The target is a CdiI immunity protein domain-containing protein from Kribbella.

Target sequence: MTEEIHVSYSGEYWLKHSDAPFATFLAVVQSHLHSEADPDNFAALKRRAQSDRPDDAELQTFRSELSRLLAGDREGLPSDAIGLAADGDDWSTDDEFLLWLWQQLYPNEPVPSGQ

Starting nanobody, numbered sequentially along the chain: EVQLVESGGGLVQAGDSLRLSCTASGRTSRYRALAWFRQAPGKEREFVSVINSSDGTTDYADSVRGRFSISADSAKNTVYLQMNSLKPEDTAVYYCAVARFFTLDLRLLLAMKFHWGQGTQVTVSS

Folding the sequences together gives this model.
Amino acid sequence: MTEEIHVSYSGEYWLKHSDAPFATFLAVVQSHLHSEADPDNFAALKRRAQSDRPDDAELQTFRSELSRLLAGDREGLPSDAIGLAADGDDWSTDDEFLLWLWQQLYPNEPVPSGQ
Amino acid sequence: EVQLVESGGGLVQAGDSLRLSCTASGRTSRYRALAWFRQAPGKEREFVSVINSSDGTTDYADSVRGRFSISADSAKNTVYLQMNSLKPEDTAVYYCAVARFFTLDLRLLLAMKFHWGQGTQVTVSS
């Protein structure tokens, strides 16, 4: 097979490495759901997701990355990354948070699944 | 950290009204879902009402809709539950609760971790 590059990311790596695994998802979570973010930012994210504009490239990437996470694709994602981005204790597990987030943002769509 | 203190409970007759208050202290500005729950003896805690502290949107359990009214006074960090036409089946400990995010989807609202008050007893006799 072809060359494989292993980069181990840690901390809030998405702040410096926008092309790293799940960086768009983590950045959007941090700006809208982090414990220090304005709580009204989540309401704004919901409106943005429900408008579903095809030219909103950031949100299209965010949706794609969230779909991959829910389908079980976590390749390259450090285990503490979601907790750092959200910096909250509102859910017991990352899986509970991811499911809740999808159902809030895309309530009329099936939850992505990897079976 | 947030702390919630309920008051206004008591013993009343069927048909009476009561107004419950919940005063919040600590990190109060981060919460957008302000809610009331209740727990009758031997039953699980159940949702009663919620208000969005940002825009005042409300929702109610079907069992109390039309009889109960939730409101908030942001200047006093206080949420209220006006309970009219009380029935013996309204007898319960009433809990104030807050969560970071508001939603009208009850399933998703209940999936969040709430911060709870200590509760206030309401007893409605026939």

Every structure and outcome here comes from computation, not from measurement.

The first variant changes arginine 100 to methionine in the binder's CDR3. Arg100 hydrogen-bonds to the backbone of target Leu33 and His34 and forms a salt bridge with Asp90. If you make this edit, predicted binding goes down sharply, and the starting design remains the reference. The variant cannot be placed reliably on the target, probably because methionine offers neither the charge nor the hydrogen-bond donors of arginine.

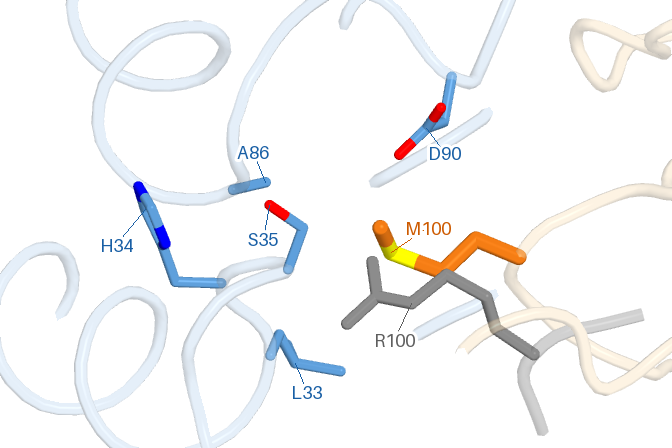
Arginine 100 to methionine, with the old side chain in gray, the new one in orange, and target Leu33, His34, Ser35, Ala86 and Asp90 in blue. The close-ups each come from a single predicted structure, whose polar contacts are dashed; a bond that most other predictions lack is treated as absent in the text.

Arginine 107 to glutamate reverses the charge of a CDR3 residue that only grazes target Gln103. Given this edit, the model would expect much weaker binding. No dependable pose emerges. So light a contact does not explain the loss, but the target is rich in acidic residues and may repel an added negative charge.

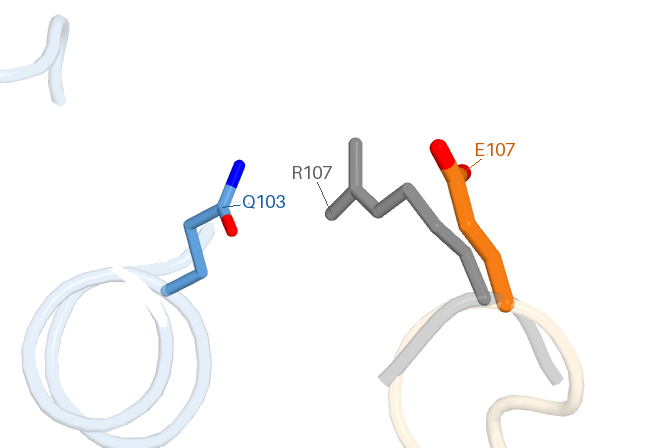
Arginine 107 to glutamate, beside target Gln103.

Leucine 108 to tyrosine alters a CDR3 residue that rests against target Trp100, Gln103 and Gln104, with its backbone hydrogen-bonded to Trp100. Basically, the edit pushes predicted binding far downward. The variant's position on the target is uncertain. A long, rigid ring with a polar tip may not fit where leucine sits.

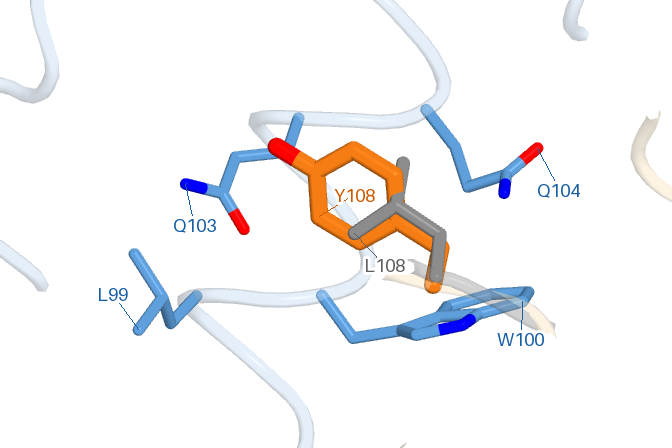
Leucine 108 to tyrosine, laid onto the reference pose near target Leu99, Trp100, Gln103 and Gln104.

Threonine 103 to leucine changes a CDR3 residue that touches target Gln104 and hydrogen-bonds to it. With this edit, predicted binding drops steeply. The model finds no convincing arrangement of the complex. Leucine is larger and has no hydroxyl, so crowding or the loss of a polar contact could be responsible.

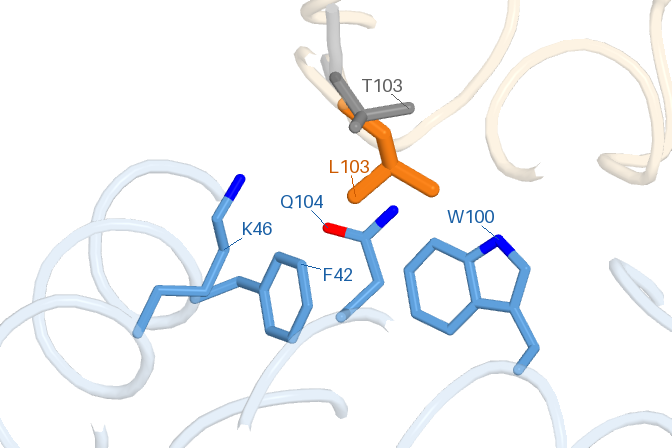
Threonine 103 to leucine, laid onto the reference pose near target Phe42, Lys46, Trp100 and Gln104.

Lysine 113 to arginine keeps a positive charge in CDR3. Lys113 forms a salt bridge with target Asp89 and lies against Asp90, to which it is hydrogen-bonded backbone to backbone. The model expects diminished binding from the swap. It cannot settle on a pose, which suggests that charge alone is not enough and that lysine's slimmer tip suits this acidic loop better.

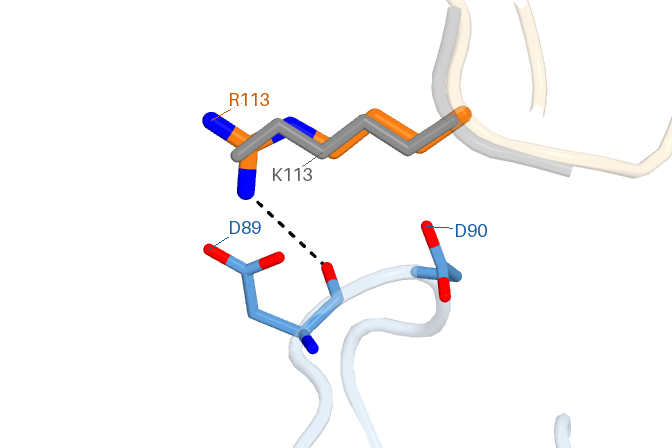
Lysine 113 to arginine, beside target Asp89 and Asp90.

Arginine 107 to valine puts a short, neutral side chain where the binder brushes target Gln103. The edit moves predicted binding downward. Val107 makes no persistent contact with the target. Since removing the charge costs less than reversing it, Arg107 may contribute through longer-range attraction to the acidic target.

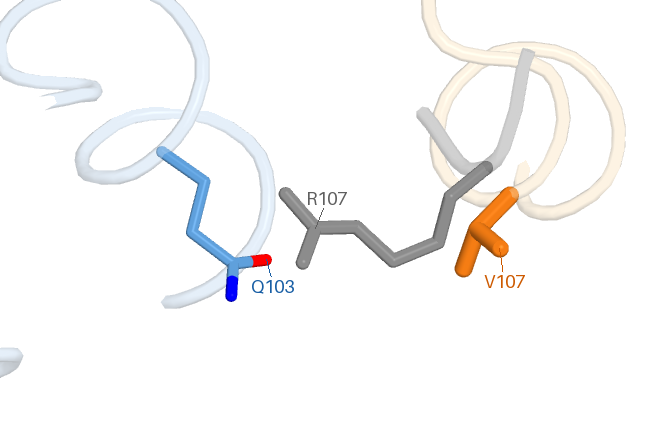
Arginine 107 to valine, beside target Gln103.

Threonine 103 to tyrosine replaces the binder's small hydrogen-bonding partner for target Gln104 with an aromatic residue that also has a hydroxyl. If you make this edit, binding is predicted to fall a long way. The pose becomes unreliable. Tyrosine holds its hydroxyl much farther from the backbone, so it probably cannot stand in for threonine, and its bulk may add to the problem.

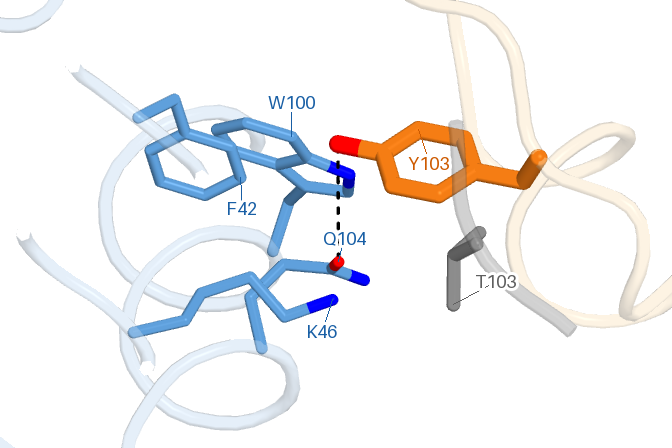
Threonine 103 to tyrosine, near target Phe42, Lys46, Trp100 and Gln104.

Threonine 103 to proline puts a compact ring at the same contact with target Gln104. Given proline, the model would expect greatly reduced binding. Again there is no trustworthy placement. Proline restricts the backbone and lacks both a hydroxyl and an amide hydrogen. Together, the substitutions here suggest that this pose depends on a small polar residue.

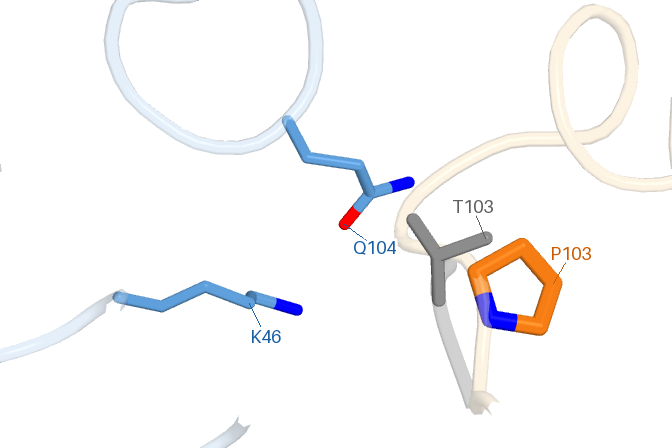
Threonine 103 to proline, laid onto the reference pose near target Lys46 and Gln104.

Arginine 32 to isoleucine is an edit in CDR1, where Arg32 leans on target Pro39 and forms a salt bridge with Asp40. It pushes predicted binding far upward, and this variant becomes the reference. Ile32 has no lasting target contact, so the gain is not a direct one. CDR3 sits differently, however: the backbone of binder Phe102 now bonds to target Trp100 instead of Lys46, and that of binder Leu108 to Trp91 instead of Trp100. Releasing the CDR1 salt bridge may let CDR3 settle more favorably, or isoleucine may help support the loops.

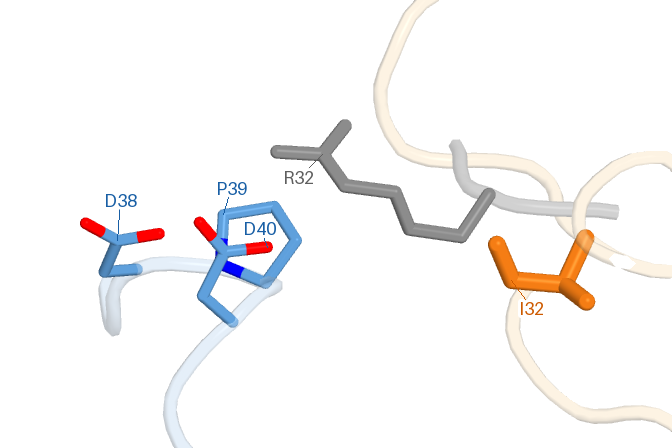
Arginine 32 to isoleucine, near target Asp38, Pro39 and Asp40.

Methionine 112 to lysine, made with Ile32 in place, changes a CDR3 residue that lies against target Trp91. With this edit, predicted binding falls sharply. Lys112 still touches Trp91, but the surrounding contacts shift. Binder Ala111 gains hydrogen bonds to target Ser92 and contact with Glu96. Meanwhile, binder Asp105 loses its hydrogen bond to target Gln103, binder Leu108 loses its bond to Trp91, and binder Lys113 leaves Ser92. A charge at this hydrophobic contact probably disturbs how the loop sits.

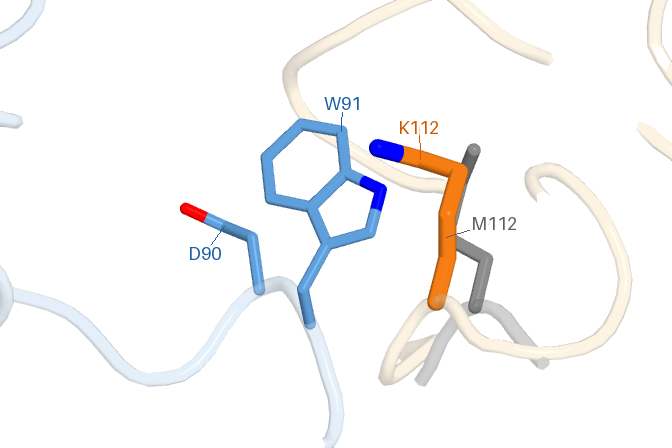
Methionine 112 to lysine, beside target Asp90 and Trp91.

Phenylalanine 102 to tyrosine adds a hydroxyl to a CDR3 residue whose contact with the target is a backbone hydrogen bond to Trp100. The model expects weaker binding than for the reference. Tyr102 keeps that bond, so the contacts do not account for the decline. The ring may have a role within the binder that favors a nonpolar side chain.

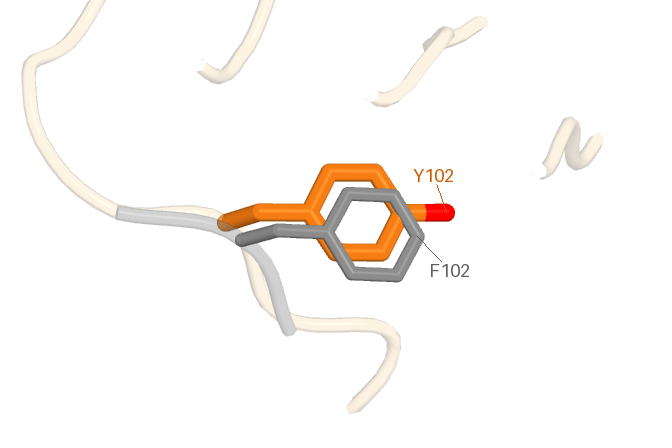
Phenylalanine 102 to tyrosine, with no target residue close enough to be drawn.

Phenylalanine 101 to valine shrinks a CDR3 side chain nestled among target Leu33, Asp90, Trp91, Phe97 and Trp100. Basically, the edit leaves predicted binding about where it was, and the reference stands. Val101 keeps Asp90, Trp91 and Trp100 but no longer reaches Leu33 or Phe97. Binder Lys113 regains its salt bridge with target Asp89, which may offset the reduced packing. This largely hydrophobic pocket does not appear to require an aromatic ring.

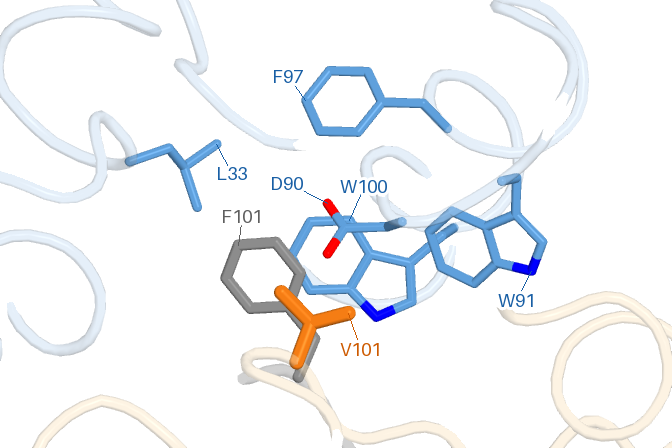
Phenylalanine 101 to valine, among target Leu33, Asp90, Trp91, Phe97 and Trp100.

Phenylalanine 102 to aspartate places a small acid on the binder residue whose backbone bonds to target Trp100. If you make this edit, predicted binding goes down heavily. Yet the backbone of Asp102 bonds to both target Trp100 and Gln104, and binder Phe101 gains contact with target Phe42. These additions do not explain the result. Losing the ring may destabilize the loop, and a negative charge probably suits this acidic target poorly.

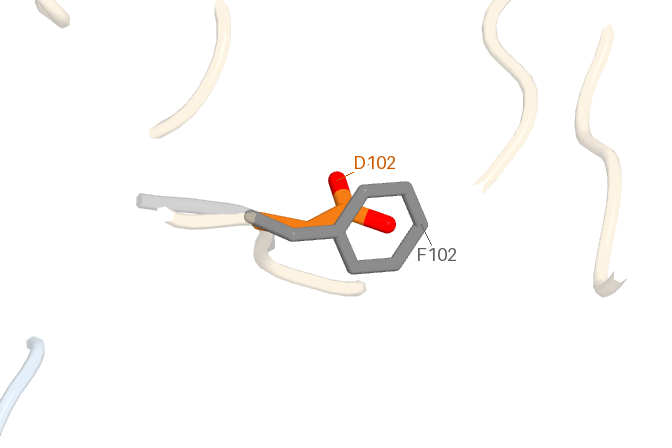
Phenylalanine 102 to aspartate, with no target residue near enough to show.

Phenylalanine 102 to leucine keeps the side chain hydrophobic at that same backbone contact with target Trp100. Given leucine, the model would expect diminished binding. The backbone bond survives, binder Thr103 gains contact with target Trp100, and binder Lys113 pairs with Asp89, but binder Phe101 loses touch with target Trp91. With tyrosine and aspartate also disfavored, the likely reading is that phenylalanine's nonpolar ring helps hold CDR3 in shape.

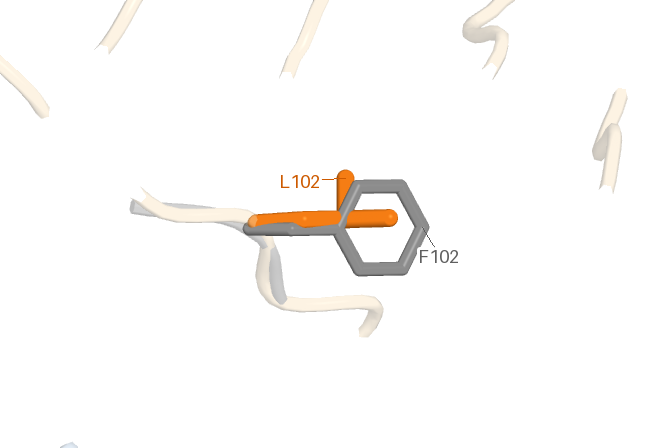
Phenylalanine 102 to leucine, with no target residue within drawing range.

Leucine 108 to isoleucine moves the branch point of a binder side chain that now sits against target Trp91, Glu96, Leu99 and Trp100, with its backbone bonded to Trp91. The edit drives predicted binding far downward. The model can no longer position the binder with confidence. As with tyrosine, shape seems to matter: isoleucine is similar in size and hydrophobicity, but branching next to the backbone may spoil the fit or the loop's conformation.

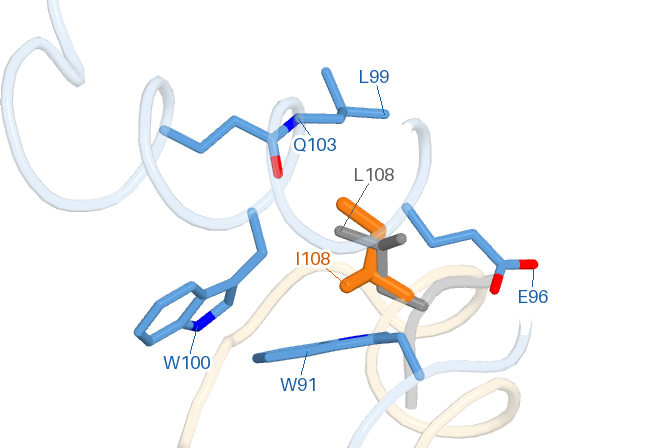
Leucine 108 to isoleucine, near target Trp91, Glu96, Leu99, Trp100 and Gln103.

Phenylalanine 101 to leucine puts a medium-sized aliphatic side chain into the pocket formed by target Leu33, Asp90, Trp91, Phe97 and Trp100. With this edit, predicted binding goes up, and the variant becomes the reference. Leu101 gives up Leu33 but keeps the rest, and binder Lys113 regains its salt bridge with target Asp89. Valine also restores that bridge without an overall gain, so leucine's advantage may lie in still reaching Phe97 while being less bulky than phenylalanine.

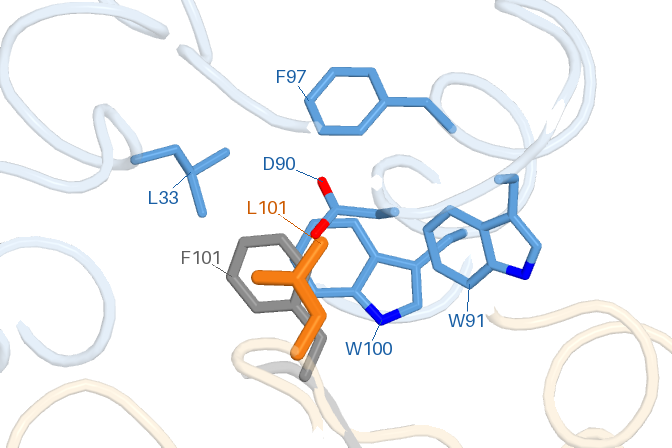
Phenylalanine 101 to leucine, among target Leu33, Asp90, Trp91, Phe97 and Trp100.

The best design overall carries arginine 32 to isoleucine and phenylalanine 101 to leucine. Its interface is modelled with confidence, and its predicted binding is far better than that of the starting design.

Final sequence: EVQLVESGGGLVQAGDSLRLSCTASGRTSRYIALAWFRQAPGKEREFVSVINSSDGTTDYADSVRGRFSISADSAKNTVYLQMNSLKPEDTAVYYCAVARLFTLDLRLLLAMKFHWGQGTQVTVSS

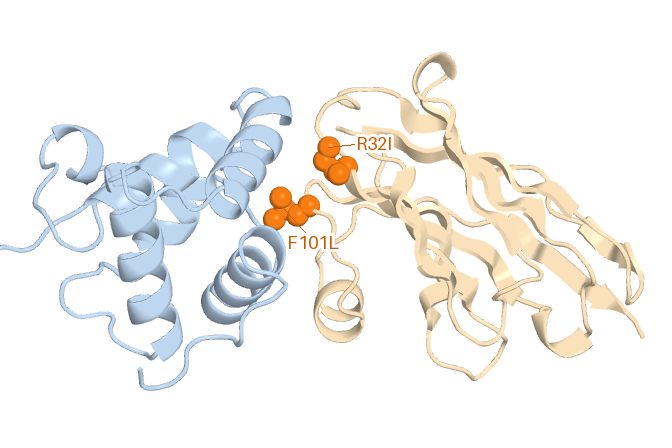
The whole final complex, with the target in pale blue, the binder in pale orange, and the side chains that differ from the start as orange spheres.

Against this target, the predictions favor a CDR3 that covers the hydrophobic patch around Trp91, Phe97 and Trp100 and brings positive charge to Asp89 and Asp90. On the binder, the patch calls for leucine at 101, leucine at 108 and the uncharged methionine at 112. Arg100 pairs with target Asp90 and bonds to the backbone of Leu33 and Ala86, while binder Lys113 pairs with Asp89 and grips the backbone of Asp90. Binder Arg30 with target Glu36, and binder Asp105 with target Gln103, complete the interface, though neither position is varied here.

Away from the main side-chain contacts, the predictions favor isoleucine over arginine at binder position 32, along with keeping Phe102, Thr103 and Arg107, the last two tested only in the starting design. They disfavor acids at 102 or 107, removing the charge at 100, and lysine at 112. They also caution against trusting conservative swaps such as isoleucine at 108 or arginine at 113, and against treating an added hydrogen bond or salt bridge as proof of a better design.